Scientist: A loop tyrosine stands out at this site on our target, the antitoxin Xre/MbcA/ParS-like toxin-binding domain-containing protein from Gilvimarinus. An 80-residue minibinder faces it, mainly through its third and fourth helices.

The target reads: MNRAAENILTRWGISPSDQRLILGVPESENAYEEKGEYIIAIDDALKRLFENPKNIDQFMTMKNYNPPFCGLRPIDLLLSGDIRDFKKAWLAINAVARGHL

The starting binder reads: MTKEERERRERVLELAGEGVEYMKENPDLIDSRALFAPFFGNIAGFLLEAAKSGSIEEIDEGWKELIENFDKLLKEIKEQ

Folding the sequences together gives this model.
């Protein structure tokens, strides 16, 4: 079953095993759906920041030394599976996309 | 301060100079608020982490990766 967030993670080049760590399993529907909404929102913010699909798809796997990533790839922050980390990642990326720091 | 710590700090200062030159060579980064802050923040964040730990080789490899990523992003922006 394809979901929008899983399709985005695949496009970002994220392995199926890491996708499960990031999103969890569908049996925890509220957490799974909330995490998916953050993934969709992050992808939307990246599309505002970049016009080139390659930059959009590679951003999450490039090491980022800005807070909150602090030398991790943005996707590594999401590997915790903690919704608070999804929010941190989204806030940081959205701020850049809007031209605010 | 140990000799290793001094050498690390000297390398970091050299790379800070290289970072300034990179920004000057890519004026689109300076002219765009949306691009300046994240690129400058990445440079500053890298150098702060590098000053804390790591061998010179590890620092140089990380810097190379950072600049390669910058080049990829900027090349595609310029080609849009």
């Amino acid at each position: 079953m394809n979901r929008a967030a899983e399709n985005i993670l695949t496009r970002w080049g994220i392995s199926p095993s890491d996708q499960r760590l990031i999103l969890g399993v569908p049996e925890s529907e509220n957490a799974y759906e909330e995490k998916g909404e953050y993934i969709i929102a992050i992808d939307d913010a990246l599309k505002r920041l970049f016009e080139n699909p390659k930059n959009i798809d590679q951003f999450m796997t490039m090491k980022n030394y800005n807070p909150p990533f602090c030398g991790l790839r943005p996707i590594d922050l999401l590997l915790s599976g903690d919704i608070r980390d999804f929010k941190k990642a989204w806030l940081a990326i959205n701020a850049v996309a809007r031209g605010h720091l | 301060m140990t000799k290793e710590e001094r050498e690390r700090r000297e390398r970091v200062l050299e790379l800070a100079g290289e970072g300034v030159e990179y920004m000057k060579e890519n004026p689109d980064l300076i002219d765009s608020r949306a691009l300046f802050a994240p690129f400058f923040g990445n440079i500053a964040g890298f150098l702060l982490e590098a000053a804390k730990s790591g061998s010179i080789e590890e620092i140089d490899e990380g810097w190379k990766e950072l600049i390669e990523n910058f080049d990829k992003l900027l090349k595609e922006i310029k080609e849009q």

Colleague: Every structure and outcome here is computed, with nothing measured in an assay.

Scientist: The first trial changes binder Asn42 to Leu and Glu76 to Leu. Asn42 hydrogen-bonds to the target's Tyr65 backbone, while Glu76 lies against target Asn52, Lys54 and Asn55, hydrogen-bonding to the last. Is the variant a weaker or stronger partner?

Colleague: Weaker, the prediction says, with no reliable placement on the target. Leucine side chains cannot make those hydrogen bonds, a plausible cause, though neither substitution is isolated. The starting design stays.

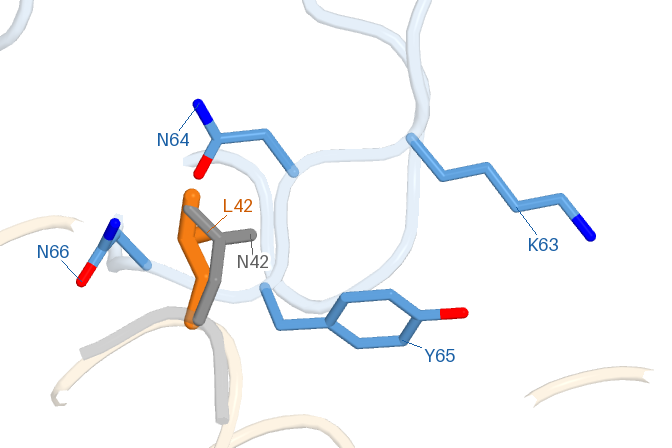
Asn42 to Leu is overlaid on the earlier pose, with the old side chain gray, the new one orange, and target Lys63, Asn64, Tyr65 and Asn66 blue. Each close-up shows one of several predicted models, with close polar atoms joined by dashes; the discussion ignores those that don't recur across predictions.

Scientist: Binder Leu73, on helix 4, rests against target Phe50, Asn55 and Met62. How does Leu73 to Trp affect affinity?

Colleague: Predicted affinity decreases, so leucine stays. No convincing complex emerges, perhaps because the indole is too bulky for that space.

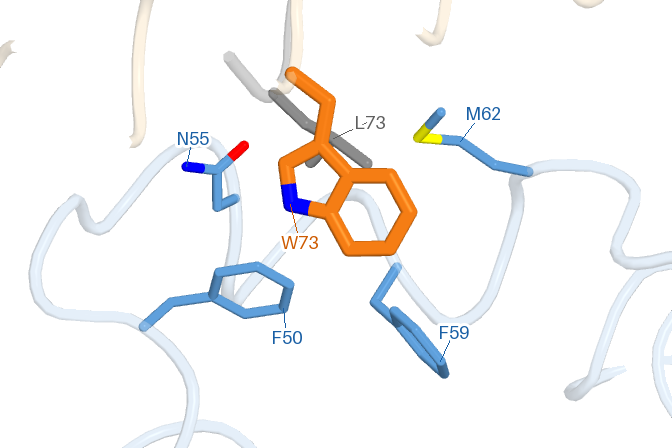
Leu73 to Trp is shown with target Phe50, Asn55, Phe59 and Met62.

Scientist: Is there any binding benefit from Leu73 to Ile, among those same neighbours?

Colleague: Yes, a predicted benefit, making this the best design so far. Ile73 keeps target Phe50 and Met62, and its backbone hydrogen-bonds to Asn55. Binder Ile77 now meets Phe50 too, and binder Gln80 bonds to the target's Glu51 backbone. A differently branched side chain of equal size may seat the helix better.

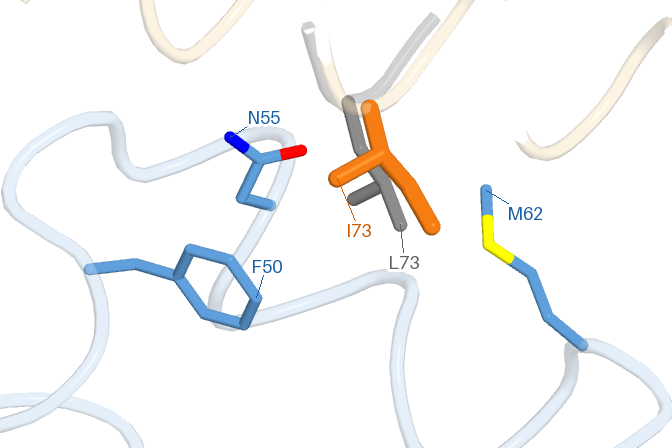
Leu73 to Ile is shown with target Phe50, Asn55 and Met62.

Scientist: On the same helix, Leu66 touches target Tyr65 and Asn69 touches target Met62. What is expected from Leu66 to Phe with Asn69 to Leu?

Colleague: Probably much diminished binding in the prediction, and the pair is dropped. With no trustworthy pose, crowding at the tyrosine and loss of a useful polar group are only guesses.

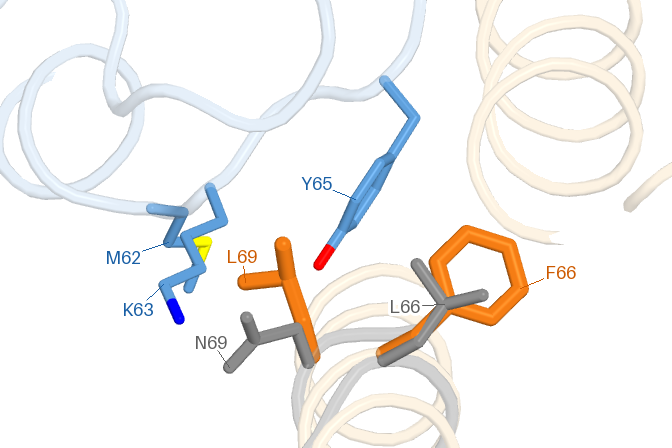
Leu66 to Phe and Asn69 to Leu are overlaid on the earlier pose beside target Met62, Lys63 and Tyr65.

Scientist: On binder helix 3, Pro38 contacts target Val96 and bonds through its backbone to target Asn66, while Phe46 leans on target Tyr65. What do Pro38 to Ile and Phe46 to Tyr do to affinity?

Colleague: They lower it sharply in the prediction, and neither is kept. The binder's placement becomes uncertain, so the contacts cannot say whether the branched side chain or the added hydroxyl is responsible.

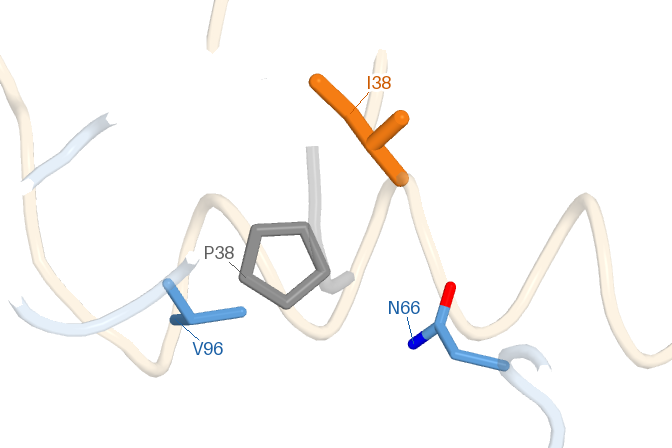
Pro38 to Ile is overlaid on the earlier pose beside target Asn66 and Val96.

Scientist: How would you characterise Pro38 to Phe with Leu66 to His, replacing the binder residues against target Val96 and Tyr65?

Colleague: Favourable: modelled binding improves, and both carry forward. Phe38 reaches target Phe59 as well as Val96, and His66 stays on Tyr65. Binder Arg33, Ala34 and Leu35 pick up target Gly99, Ala97 and Phe50 respectively, while binder Lys72 leaves Met62. The phenyl ring plausibly fills a hydrophobic patch, but histidine may contribute.

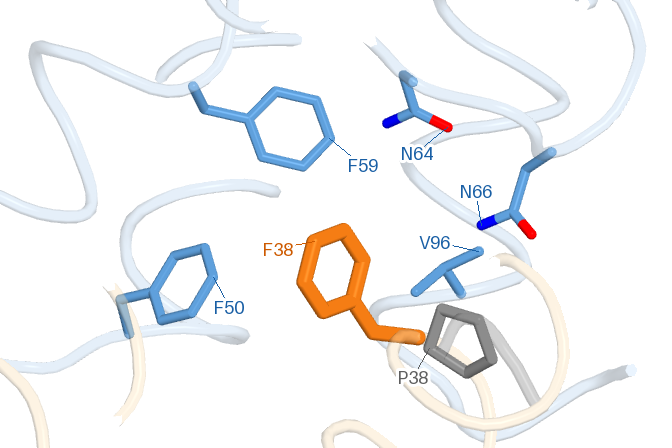
Pro38 to Phe is shown with target Phe50, Phe59, Asn64, Asn66 and Val96.

Scientist: Binder Phe46 sits on target Tyr65, and binder Ile77 touches target Phe50 and bonds through its backbone to Asn55. Does Phe46 to Gly with Ile77 to Thr make a weaker or stronger partner?

Colleague: Much weaker, it appears from the prediction. No dependable complex forms, and both are discarded. Each removes hydrophobic surface and glycine may loosen the helix, so either could be responsible.

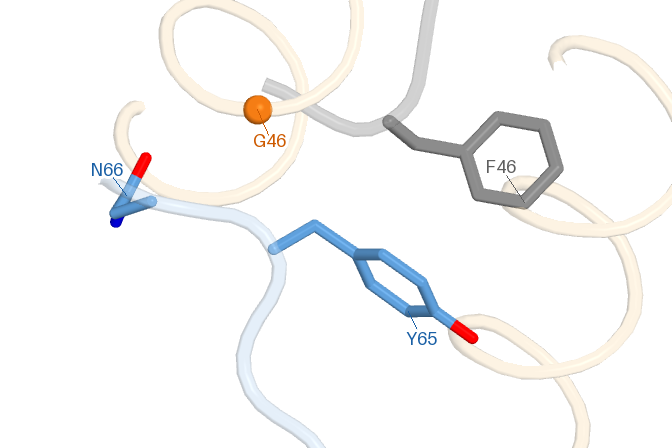
Phe46 to Gly is shown with target Tyr65 and Asn66.

Scientist: In the best design so far, binder Lys72 hydrogen-bonds to target Gln58. Evaluate the effect of Lys72 to Ile.

Colleague: Computed affinity decreases greatly, with no settled pose, so lysine stays. An isoleucine side chain cannot donate that bond, and this position may prefer something flexible and polar.

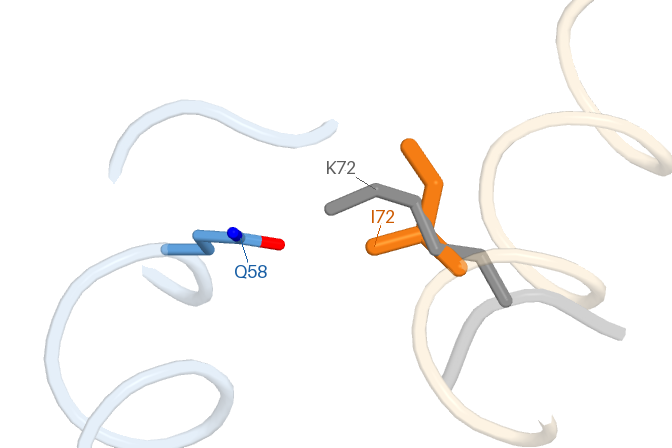
Lys72 to Ile is shown with target Gln58.

Scientist: Binder Asn42 hydrogen-bonds with target Tyr65 and Asn66, and binder Glu76 with target Asn52 and Asn55, beside Lys54. Any benefit from Asn42 to Arg with Glu76 to Arg?

Colleague: None. The pair is a large predicted liability, lacks a credible pose and is set aside. Arginine may be too long for these polar sites, or repelled by Lys54.

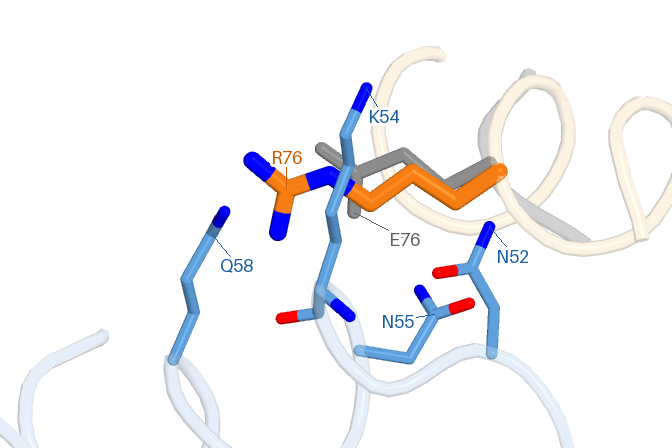
Glu76 to Arg is overlaid on the earlier pose beside target Asn52, Lys54, Asn55 and Gln58.

Scientist: What is the expected outcome of Glu76 to Asn, at that same polar patch?

Colleague: Improved binding is expected, giving the best design so far. Asn76 keeps both hydrogen bonds and nestles against target Asn52, Lys54 and Asn55. Binder Phe38 gains target Leu49 and Phe50, and Ile73 gains packing on Asn55, although binder Arg33 and Lys72 let go of Gly99 and Gln58. A shorter, neutral side chain may allow a closer fit. The Gln58 bond also seems dispensable, so its loss alone hardly explains Lys72 to Ile.

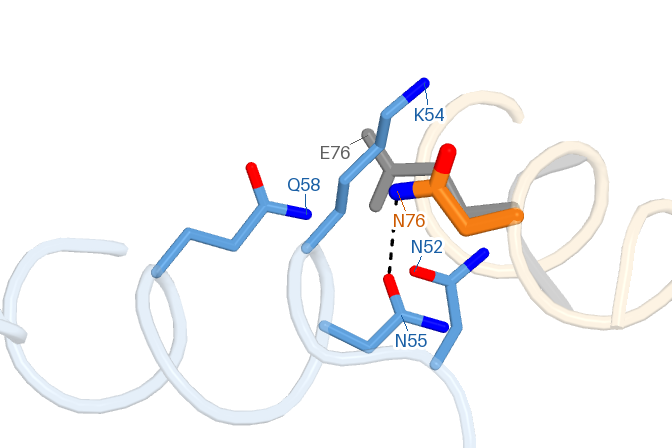
Glu76 to Asn is shown with target Asn52, Lys54, Asn55 and Gln58.

Scientist: Binder Phe38 now contacts target Leu49, Phe50, Phe59 and Val96, and binder Ile73 contacts Phe50, Asn55 and Met62. What do Phe38 to Lys and Ile73 to Leu do to affinity?

Colleague: They lower predicted affinity steeply, leave the pose unresolved and are not kept. A charge in that hydrophobic cluster is probably costly, and leucine also reverses an earlier favourable substitution.

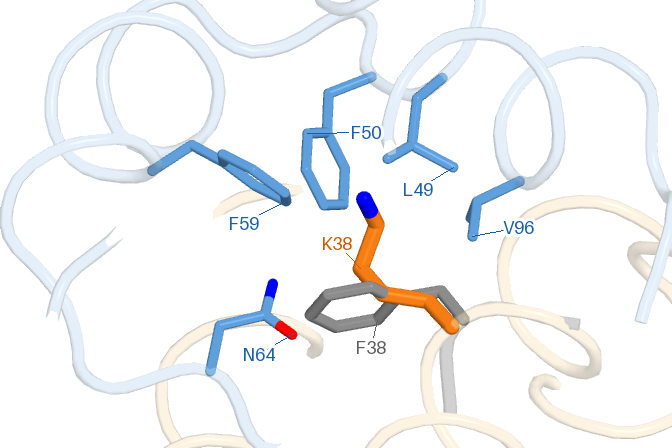
Phe38 to Lys is overlaid on the earlier pose beside target Leu49, Phe50, Phe59, Asn64 and Val96.

Scientist: Binder Leu35 touches target Phe50, and binder His66 touches target Tyr65. Characterise Leu35 to Gln with His66 to Lys.

Colleague: Very unfavourable: modelled binding suffers, with no clear placement, and neither carries forward. The target's rings may prefer leucine and histidine to flexible polar chains, though the effects cannot be separated.

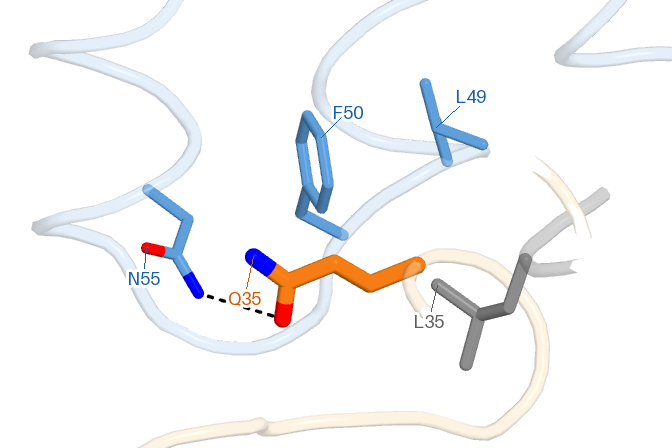
Leu35 to Gln is shown with target Leu49, Phe50 and Asn55.

Scientist: Binder Ile77 also covers target Phe50. Is the Ile77 to Asn variant weaker or stronger?

Colleague: Weaker, as modelled, so isoleucine stays. Asn77 only grazes target Phe50 and Asn55, and binder Phe38 loses Leu49 and Phe50. This suggests that Ile77 supports the wider hydrophobic cluster.

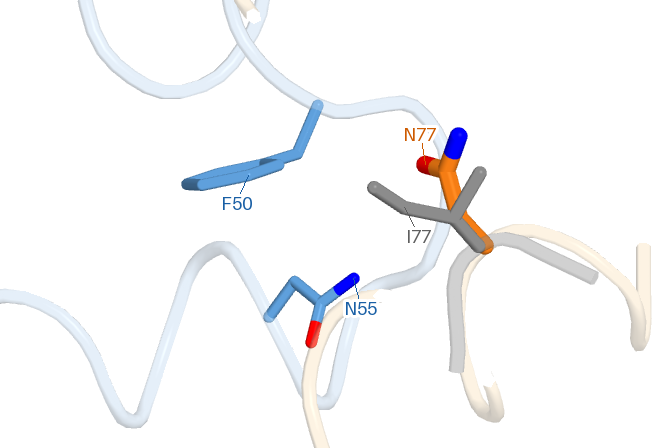
Ile77 to Asn is shown with target Phe50 and Asn55.

Scientist: Binder Arg33 skims target Gly99 and His100, and binder Glu79 forms a salt bridge with target Lys54. Evaluate Arg33 to Ile with Glu79 to Met.

Colleague: Predicted affinity decreases greatly, and the pair is dropped. Ile33 just brushes Gly99, and Met79 trades the bridge for faint contact with target Asn52. Binder Phe38 and Asn42 add contacts with target Asn66 and Tyr65, but binder Ala34, Phe36 and Ala37 lose target Ala97, Leu101 and Gly99. That loosening of helix 3 may be the cost.

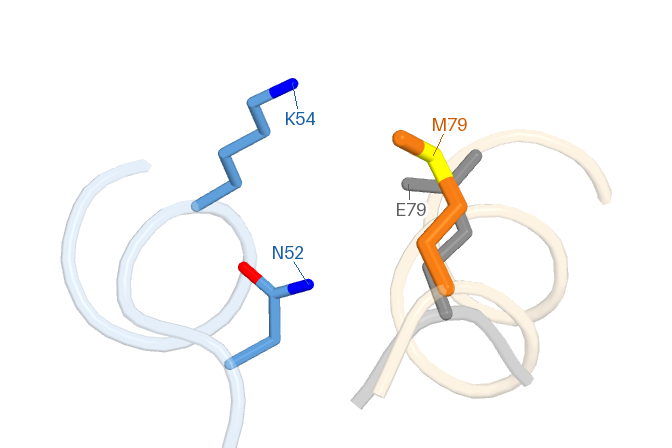
Glu79 to Met is shown with target Asn52 and Lys54.

Scientist: Any benefit from Glu79 to Asp, shortening the acid that pairs with target Lys54?

Colleague: No predicted benefit and no harm, so glutamate remains. Asp79 loses the bridge and scarcely reaches target Asn52, which suggests that the bridge matters little.

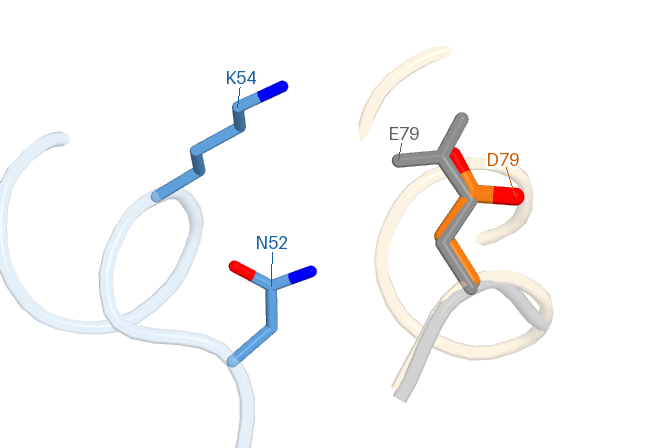
Glu79 to Asp is shown with target Asn52 and Lys54.

Scientist: Binder Glu49, on helix 3, touches target Cys70, and binder Gly62, on helix 4, grazes target Tyr65. What is expected from Glu49 to Val with Gly62 to Lys?

Colleague: Probably improved binding, as modelled, and both are kept. Val49 contacts both Tyr65 and Cys70, Lys62 still hardly meets Tyr65, and binder Asn42 gains a hydrogen bond to target Asn64. Valine may cover the ring better and lysine may steady its helix, but neither can be credited alone.

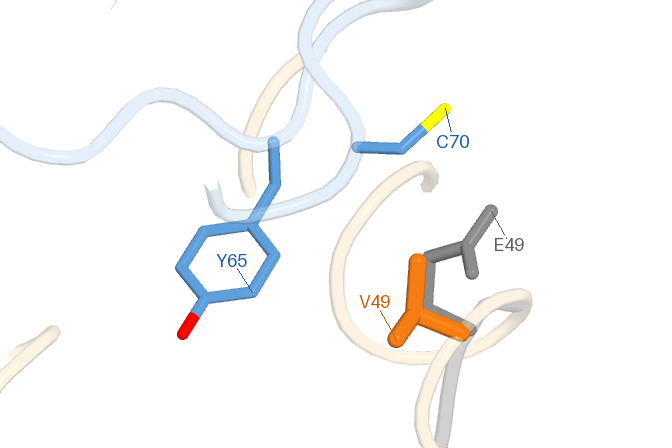
Glu49 to Val is shown with target Tyr65 and Cys70.

Scientist: Which design is best overall?

Colleague: The one carrying Phe38, Val49, Lys62, His66, Ile73 and Asn76. It has a confidently modelled interface and far better predicted binding than the start.

Its sequence is: MTKEERERRERVLELAGEGVEYMKENPDLIDSRALFAFFFGNIAGFLLVAAKSGSIEEIDEKWKEHIENFDKILKNIKEQ

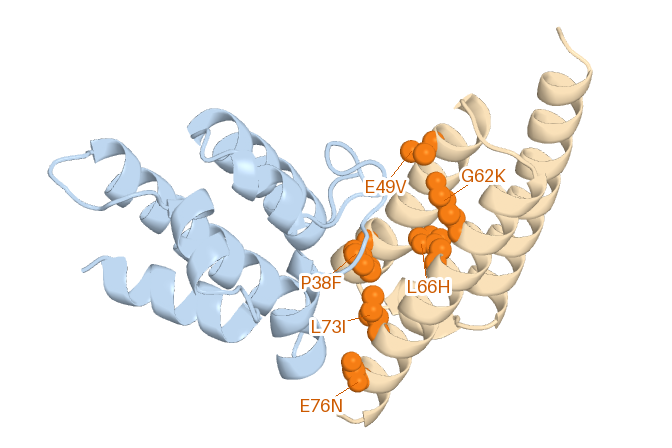
The final complex shows the target pale blue, the binder pale orange, and side chains that differ from the start as orange spheres.

Scientist: So what does this target want from a binder?

Colleague: The predictions favour hydrophobic cover around target Phe50, with binder Phe38 flanked by Leu35, Ile73 and Ile77. Around target Tyr65 they favour packing from binder Phe46, Val49 and His66, with Asn42 hydrogen-bonding to the loop. At target Asn52 and Asn55, they favour a short, neutral amide at binder position 76. Single substitutions support the choices at 73, 76 and 77, while the others rest on pairs.

The salt bridge from binder position 79 looks optional. The predictions disfavour tryptophan at 73, isoleucine at 72 and asparagine at 77 and, less certainly, a charge at 38, loss of the ring at 46, and leucine or arginine at 42 and 76.